# Nanobody variants against a DUF1326 domain-containing protein

A surface that mixes exposed hydrocarbon with charged and polar loops poses a double problem: a binder must cover the nonpolar side chains while compensating any polar group it takes out of water. Here, that surface belonged to a DUF1326 domain-containing protein from Pseudomonadota, and the binder was a 117-residue nanobody (VHH).

Target sequence: MAEKHNWQLNGTYFETCNCETACPCVWFNPPSEGDCKLFIAWHIDTGHFNDIPLEDLNVGLACFSPGHMKDGNWQVALYLDERANQAQQEALTTIYGGKVGGHLAVLMSFVGEVLGVKTVPMEYKEEGKKRSLVIPHIAAAEIEAIEGTSGREATITNPPLCVVPSHPAVVARSKKYTYQDFTFNWEISDRNGYFSPFTYQP

Starting nanobody: QWQLVESGGGLVQAGGSLRLSCTASGFDVDNFNSGWYRQTAGNEREWVAFININGGTLYADSVKGRFTISRDNAKNTVYLQMNSLKPEDTAVYYCAAIDLDRWSFSWGQGTPVTVSS

This is the structural model for those sequences.
């Protein structure tokens, strides 16, 4: 019988980029500035890889796409929570490296170059309509849900270019988005953000 | 309907080379990201390589420098050139394409590769 890795991740996903809110890229329209400067944050609420628990760990991904995200050739940097022990780091690298199927295998198929994988301190915060992740000296991403009609959150469901499978995404706007690592140095605000629960499995 | 058909597998001595082919029908390979996976008995499929729409490539550490993924748009075919083969490369090799409408993989049927010592 073929041996199968038994894994699942559940938690909170958020992203922010340099496109206008709500991002034209998810509808296959041209990116607002011709490229994409994206940061993704995952906070794992519950999860495992085989017998290795993964709850309460954070993962960050910085991504530069020279054109539309659907066209690939991304340059990416992966950031793993320094609270992870060696077994947890190996599990996260395996999952987020796209080696064991699921949504992250699809995501990794768009990558043209991995700039690096770093283990770093991370501070995740979730407060009502706000989500933030800070990597000291590298990244600060803070988004807040926009107010929809009657004060409710605005959401997107099933866009042609998926944000998070099986979950509607809340439309948000960045309060602050800075990134400085490798050859990149950008400072962005008042631009696209999304957050949602996520569930990843093989 | 999408179809992917792998070919080029077989028996080869260690140190040898094989070129796998994956011919697509029902879609154009230059509109999709493509990849190769492999599977040994008792294990899950292991990622080997990706090639994206713009020609960017990414490889698993275990094959870097030995394997090359490429695409011929005129033949609607994705290739995996496997050089300096080792017994641990023995597996069934699967071609995959990314279906953007469903954000999922479409798979071929696989082609077996055996590397003898």
């Amino acid at each position: 019988m073929a041996e199968k890795h038994n894994w699942q991740l559940n938690g909170t996903y958020f992203e922010t980029c340099n496109c206008e809110t709500a991002c034209p890229c998810v509808w296959f329209n041209p990116p607002s500035e011709g490229d994409c400067k994206l940061f993704i944050a995952w906070h794992i609420d519950t999860g495992h890889f085989n017998d290795i628990p993964l709850e309460d760990l954070n993962v960050g991904l910085a991504c530069f796409s020279p054109g539309h995200m659907k066209d690939g050739n991304w340059q990416v940097a992966l950031y793993l929570d320094e609270r992870a022990n060696q077994a947890q780091q190996e599990a996260l690298t395996t999952i987020y490296g796209g080696k064991v199927g699921g949504h992250l295998a699809v995501l990794m198929s768009f990558v043209g170059e991995v700039l690096g994988v770093k283990t770093v301190p991370m501070e995740y915060k979730e407060e009502g309509k706000k989500r933030s992740l800070v990597i000291p000296h590298i990244a600060a991403a803070e988004i807040e849900a926009i107010e929809g009609t009657s004060g409710r959150e605005a959401t997107i469901t099933n866009p042609p270019l998926c944000v998070v499978p099986s979950h509607p995404a809340v439309v948000a706007r960045s309060k602050k988005y800075t990134y400085q690592d490798f050859t990149f140095n950008w400072e962005i605000s008042d631009r696209n953000g999304y957050f949602s629960p996520f569930t990843y499995q093989p | 309907q999408w179809q992917l058909v792998e070919s080029g597998g077989g028996l080869v001595q260690a140190g040898g080379s094989l070129r796998l082919s994956c011919t697509a029908s029902g879609f154009d390979v230059d509109n999709f990201n493509s990849g190769w996976y492999r599977q040994t008995a008792g294990n899950e499929r292991e990622w080997v390589a990706f090639i994206n729409i713009n020609g960017g490539t990414l490889y698993a550490d275990s094959v870097k420098g030995r394997f090359t993924i490429s695409r011929d748009n005129a033949k609607n075919t994705v290739y995996l050139q496997m050089n300096s083969l080792k017994p641990e490369d023995t597996a069934v090799y699967y071609c995959a394409a990314i279906d953007l409408d469903r954000w999922s993989f479409s798979w071929g049927q696989g082609t077996p590769v055996t590397v003898s010592s």

None of these nanobodies was made or assayed; all structures and binding outcomes were computed. Residues are numbered sequentially along each chain, not by an antibody scheme. Each variant was built on and compared with the current lead, initially the starting nanobody, and its mutations were kept only if it took over that role.

## 1. N52S and L100F

By the model's reckoning, the N52S/L100F variant was a weaker binder than the current lead. It shortened a polar side chain in CDR2 and enlarged a nonpolar one in CDR3. Neither design could be placed reliably on the target, so contacts offered no explanation.

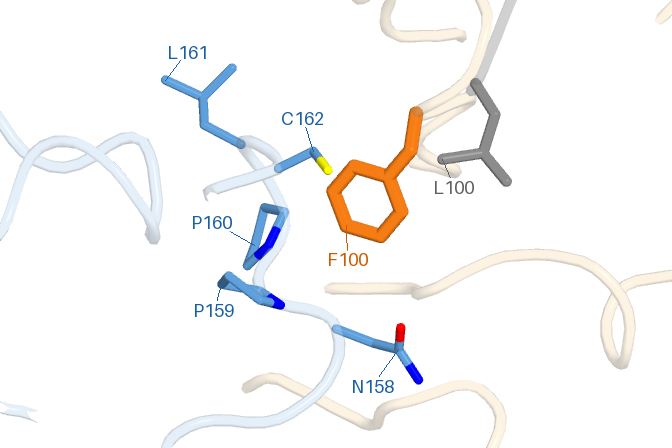
L100F near target N158 to C162, with the old binder laid onto the new pose; in close-ups, old side chains are gray, new ones orange and target residues blue. Each close-up shows one of several predicted models, with close polar atoms joined by dashes; the discussion ignores those that don't recur across predictions.

## 2. N52L and N54L

Together, N52L and N54L were predicted to destabilize the complex. Both CDR2 amides gave way to side chains unable to form hydrogen bonds, but the binding geometry remained uncertain, as did the cause.

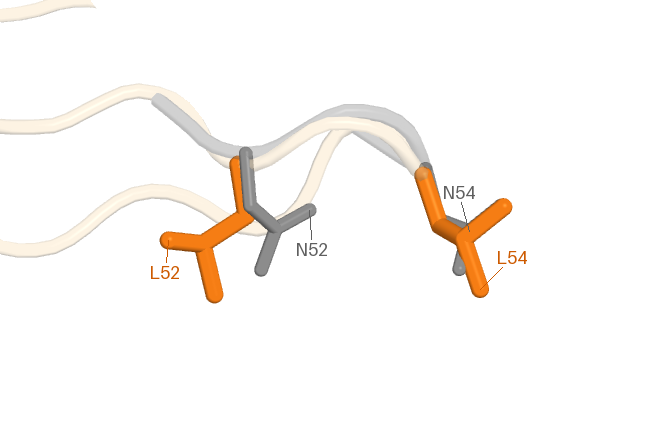
N52L and N54L, with the old binder laid onto the new pose and no target residue close enough to draw.

## 3. F50Q and F105L

With F50Q and F105L, the nanobody was expected to grip the target less well. CDR2 and CDR3 each lost an aromatic ring, perhaps leaving less nonpolar surface to bury, although no dependable structure supported that reading.

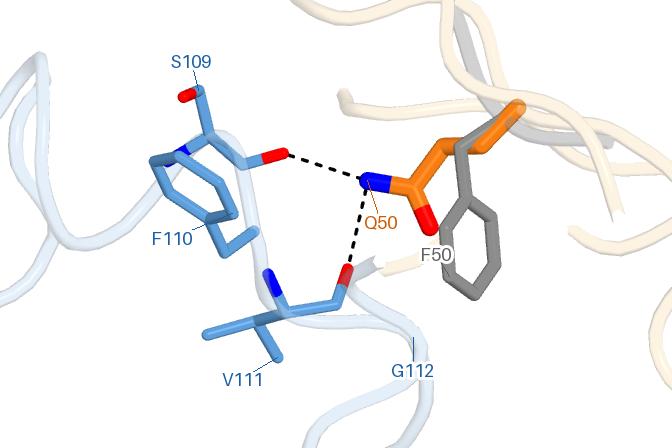
F50Q near target S109 to G112, with the old binder laid onto the new pose.

## 4. D28S and N54R

Introducing D28S and N54R greatly increased predicted affinity, and this variant became the current lead. A defined complex emerged, in which binder R54 in CDR2 lay against target D71 and N73, forming a salt bridge and a backbone-to-backbone hydrogen bond with D71. Binder S28 in CDR1 made no persistent contact. The contacts pointed toward position 54, but both mutations made the nanobody more positive, and their contributions were not separated.

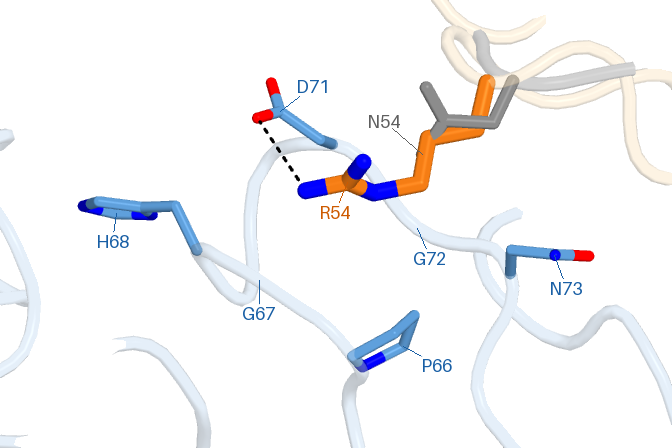
N54R beside target D71, G72 and N73.

## 5. T57I and F105K

The T57I/F105K variant was flagged by the model as probably far looser than the current lead. Binder T57 had only grazed target G112, while F105 had rested on target A105 and V106. The nanobody now bound differently, with I57 hydrogen-bonded through backbone to target N73 and K105 in a salt bridge with target E113. These polar contacts apparently could not make up for the original fit against the helix.

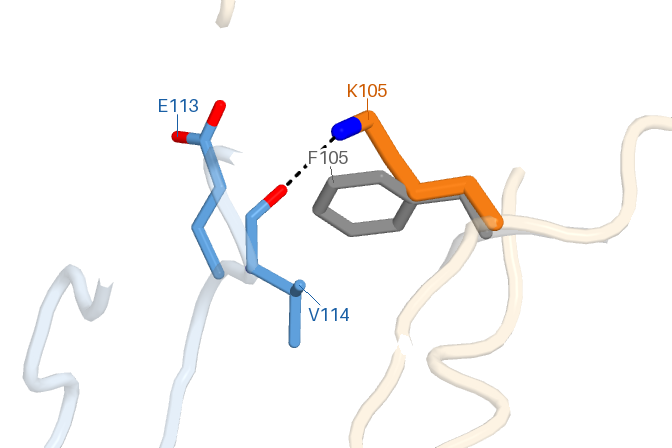
F105K near target E113 and V114, with the old binder laid onto the new pose.

## 6. N33M and F105M

As modelled, the N33M/F105M variant was a much weaker binder than the current lead, with no settled orientation. Binder N33 had contacted target S109 and F110, hydrogen-bonding to the serine's side chain and backbone. Methionine was presumably a poor substitute for that amide, for the F105 ring on target A105 and V106, or for both.

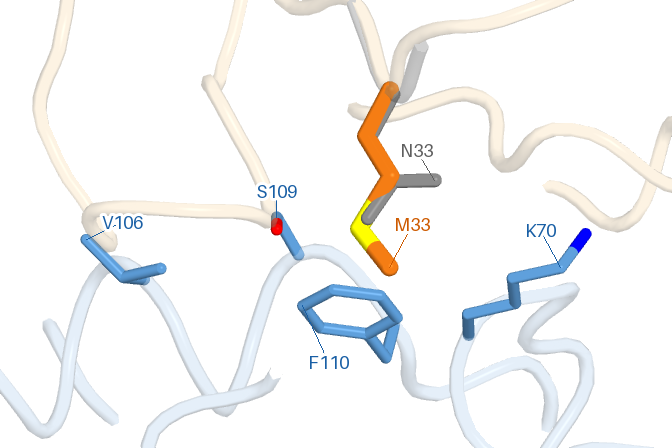
N33M near target K70, S109 and F110, with the variant laid onto the earlier pose.

## 7. N52T and W103H

The computed outcome of N52T and W103H was a strongly destabilized complex of uncertain geometry. Binder N52 had lain against target G72 and N73. Binder W103 had hydrogen-bonded to target H103 and nestled among that residue, V106, L107, L161 and C162. A smaller, more polar histidine would probably cover this largely hydrophobic patch poorly, though the branched threonine may also have contributed.

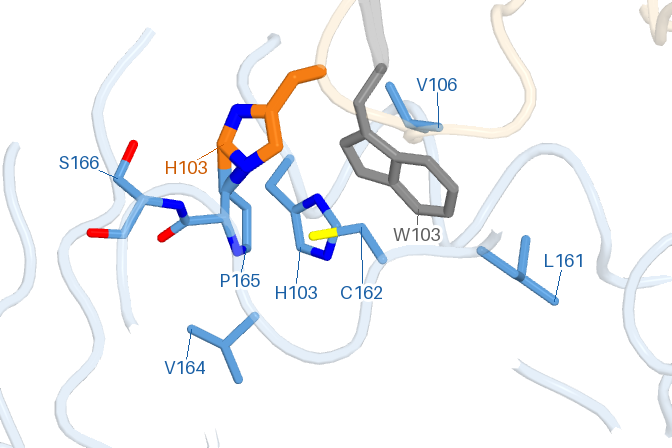
Binder mutation W103H near target H103, V106, L161 and C162.

## 8. R54L and F105W

With R54L and F105W, the predicted grip was far worse, and no reliable complex emerged. Leucine could not reproduce the salt bridge to target D71, while tryptophan may have been too bulky for the place F105 had occupied on target A105 and V106. Neither effect was isolated.

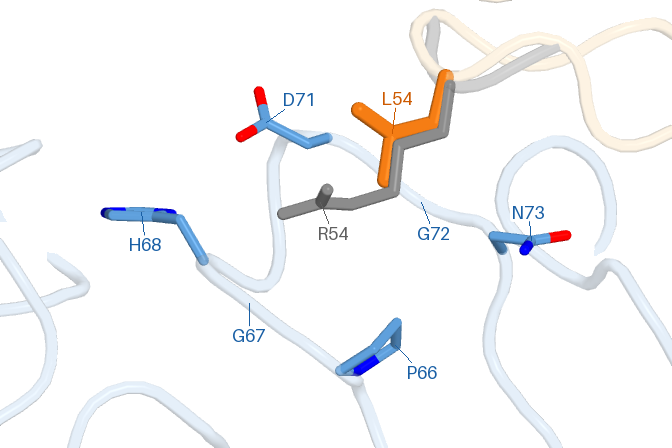
R54L near target D71 to N73, with the variant laid onto the earlier pose.

## 9. N33T and R54N

Introducing N33T and R54N sharply decreased computed affinity and left the binding mode unresolved. Binder position 54, previously paired with target D71, reverted to its starting asparagine. At position 33, the shorter threonine may have been unable to maintain the hydrogen bonds to target S109.

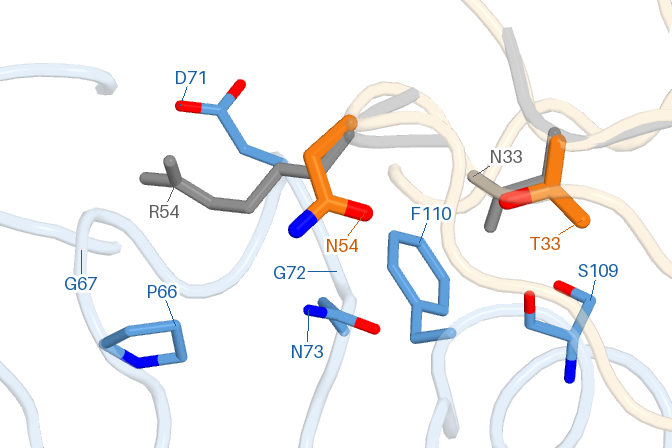
R54N and N33T near target D71, N73, S109 and F110, with the variant laid onto the earlier pose.

## 10. W103M and S104M

The prediction flagged W103M/S104M as probably much looser than the current lead, without a trustworthy placement. Binder S104 had merely brushed target V106, whereas W103 had spanned the target helix and the L161–C162 loop. Losing the flat indole and its hydrogen bond seemed the likelier cause.

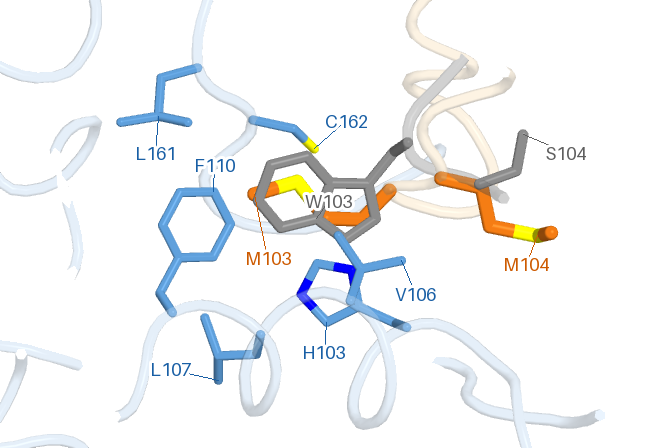
W103M and S104M near target H103, V106, L107 and L161.

## 11. W103F and S104T

By the model's estimate, the W103F/S104T variant was a far weaker binder than the current lead. Binder F103 still touched target H103, V106, L161 and C162, but lacked tryptophan's hydrogen bond to H103 and its contact with L107. Binder T104, like serine, only skimmed target V106. Framework E44 also lost its backbone hydrogen bond with target A2 and its contact with E3. In this combination, an aromatic ring at 103 appeared insufficient.

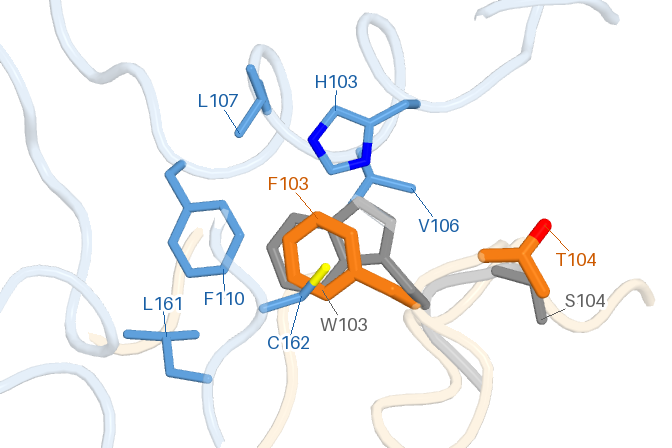
W103F and S104T near target H103, V106, L107 and C162.

## 12. N52Y and W103D

N52Y with W103D was calculated to destabilize the complex severely, leaving no well-defined arrangement. Aspartate put a charge where tryptophan had covered the hydrophobic patch, which would probably be costly to desolvate. Tyrosine may also have crowded target G72 and N73, where binder N52 had fitted.

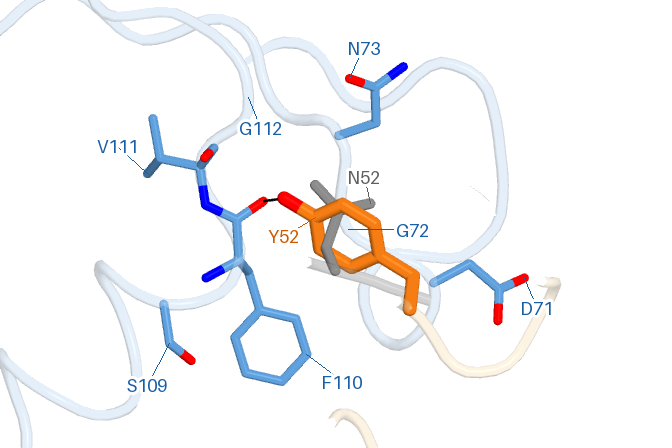
N52Y near target G72, N73, F110 and V111.

## 13. F32Y and R54G

With F32Y and R54G, the nanobody was predicted to grip the target better, and it became the current lead. Binder position 32 made no lasting contact before or after. G54 gave up arginine's packing and salt bridge but kept the backbone hydrogen bond with target D71, suggesting that the charge was dispensable.

Binder N52 gained hydrogen bonds to the backbones of target N73 and F110, and its packing shifted from N73 to F110. Binder E44 lost its backbone bond with target A2, and binder I98 its contact with target V106. Glycine's conformational freedom may have let CDR2 settle more favorably, although F32Y could have contributed.

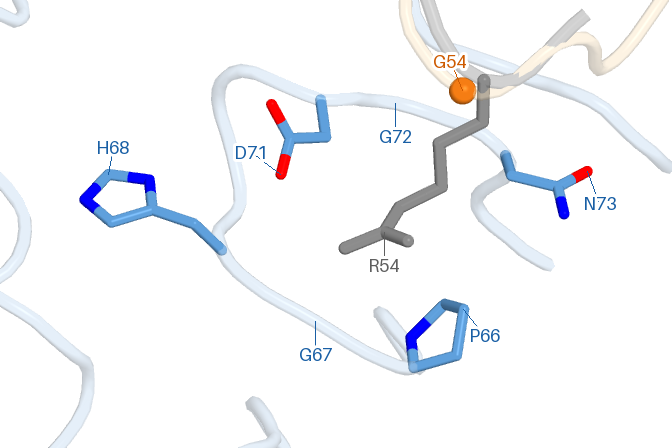
R54G beside target D71, G72 and N73.

## 14. D30K and N33H

Introducing D30K and N33H increased modelled affinity, and both were carried forward in the current lead. Binder H33 traded asparagine's hydrogen bonds to target S109 for one to the backbone of target K70, and touched D71 as well as S109 and F110. The imidazole thus appeared to bridge the target's loop and helix. Framework W47 also gained contact with target M108. Binder position 30 had no stable partner in either design, but a longer-range effect of its charge reversal remained possible.

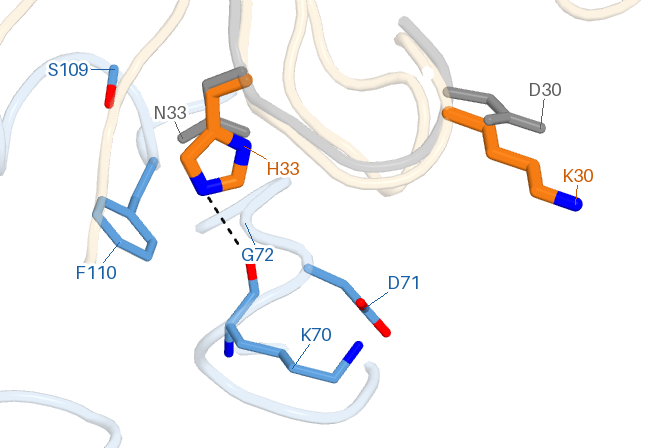
N33H and D30K, with target K70, D71, S109 and F110.

## 15. I53D and L100T

The model marked I53D/L100T as probably far looser than the current lead and could not position it with certainty. Binder I53 had leaned on target D71 and shared a backbone hydrogen bond with it, while L100 had covered target F110. Aspartate plausibly repelled D71, and threonine offered the phenyl ring less hydrocarbon.

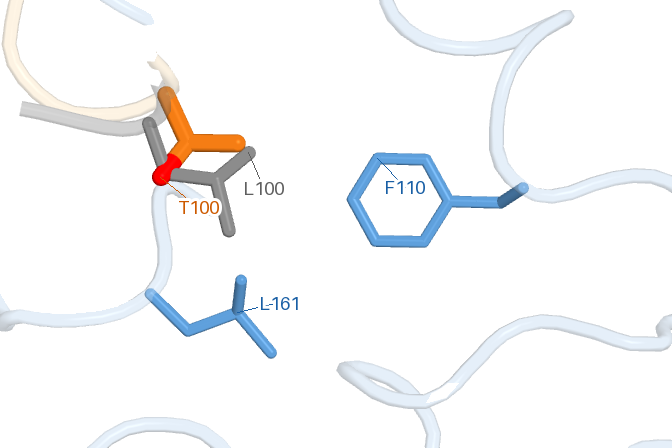
L100T near target F110 and L161, with the variant laid onto the earlier pose.

## 16. H33N and F50N

In the calculation, the H33N/F50N variant was a much weaker binder than the current lead, with no clear binding mode. It removed the imidazole between target K70 and F110 and the phenyl ring on target M108 and S109. Because earlier leads had formed defined complexes with binder N33, F50N was the stronger suspect.

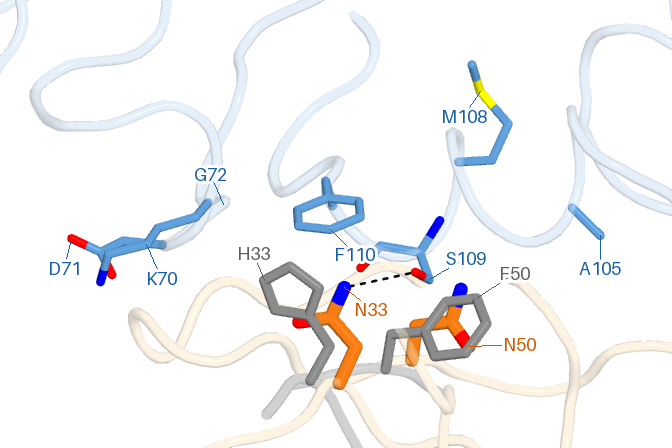
H33N and F50N near target K70, D71, M108 and S109.

## 17. F50V and N52K

The predicted outcome of F50V and N52K was a greatly destabilized, poorly defined complex. Valine had less reach than phenylalanine toward target M108 and S109. The long, charged lysine was unlikely to reproduce the hydrogen bonds from binder N52 to the backbones of target N73, F110 and V111.

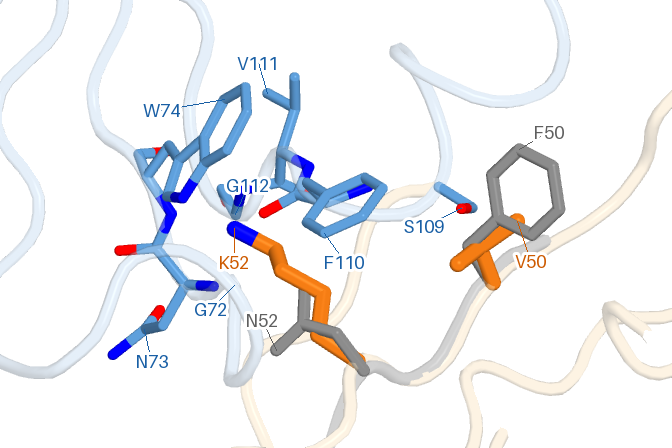
N52K and F50V near target N73, S109, F110 and V111, with the variant laid onto the earlier pose.

## 18. G56Q and W103Y

With G56Q and W103Y, the nanobody was expected to grip far worse, and its placement became unreliable. Binder W103 had hydrogen-bonded to both the side chain and backbone of target H103 and contacted V106, L107, F110 and C162. Tyrosine probably could not match that geometry. Glutamine also added bulk where binder G56 had lightly touched target N73 and G112.

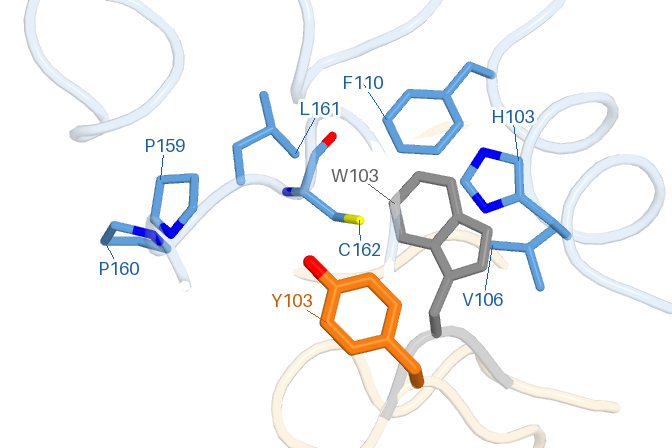
W103Y near target H103, V106, F110 and C162, with the variant laid onto the earlier pose.

## The best design and the target's preferences

Variant 14 ranked highest and was predicted to bind far better than the starting nanobody, from which it differed by D28S, D30K, F32Y, N33H and N54G.

Final nanobody: QWQLVESGGGLVQAGGSLRLSCTASGFSVKNYHSGWYRQTAGNEREWVAFINIGGGTLYADSVKGRFTISRDNAKNTVYLQMNSLKPEDTAVYYCAAIDLDRWSFSWGQGTPVTVSS

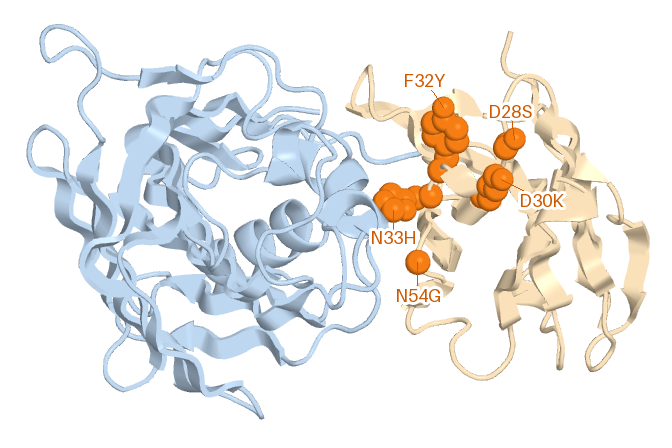
The final complex, with the target pale blue, the binder pale orange and side chains that differ from the start as orange spheres.

The predictions favored broad nonpolar coverage of the target helix from H103 to F110. In the confidently modelled final interface, binder W103 combined extensive packing with hydrogen bonds to target H103. Around it, binder F105 covered target A105 and V106, while binder I98 and L100 met target S109 and F110, respectively. Binder W47 and F50 lay on target M108, binder L58 on target V111, and framework E44 on target K4.

At the target's K70–N73 loop, the predictions favored hydrogen bonds to the main chain. These came from a histidine at binder position 33, a compact amide at 52, and the backbones of a nonpolar I53 and a flexible G54.

The predictions argued against replacing binder W103, even with another aromatic, exchanging F50, N52 or F105, or introducing an acid beside target D71 together with a polar residue at binder position 100. Because all mutations came in pairs, each single-position preference remained an inference.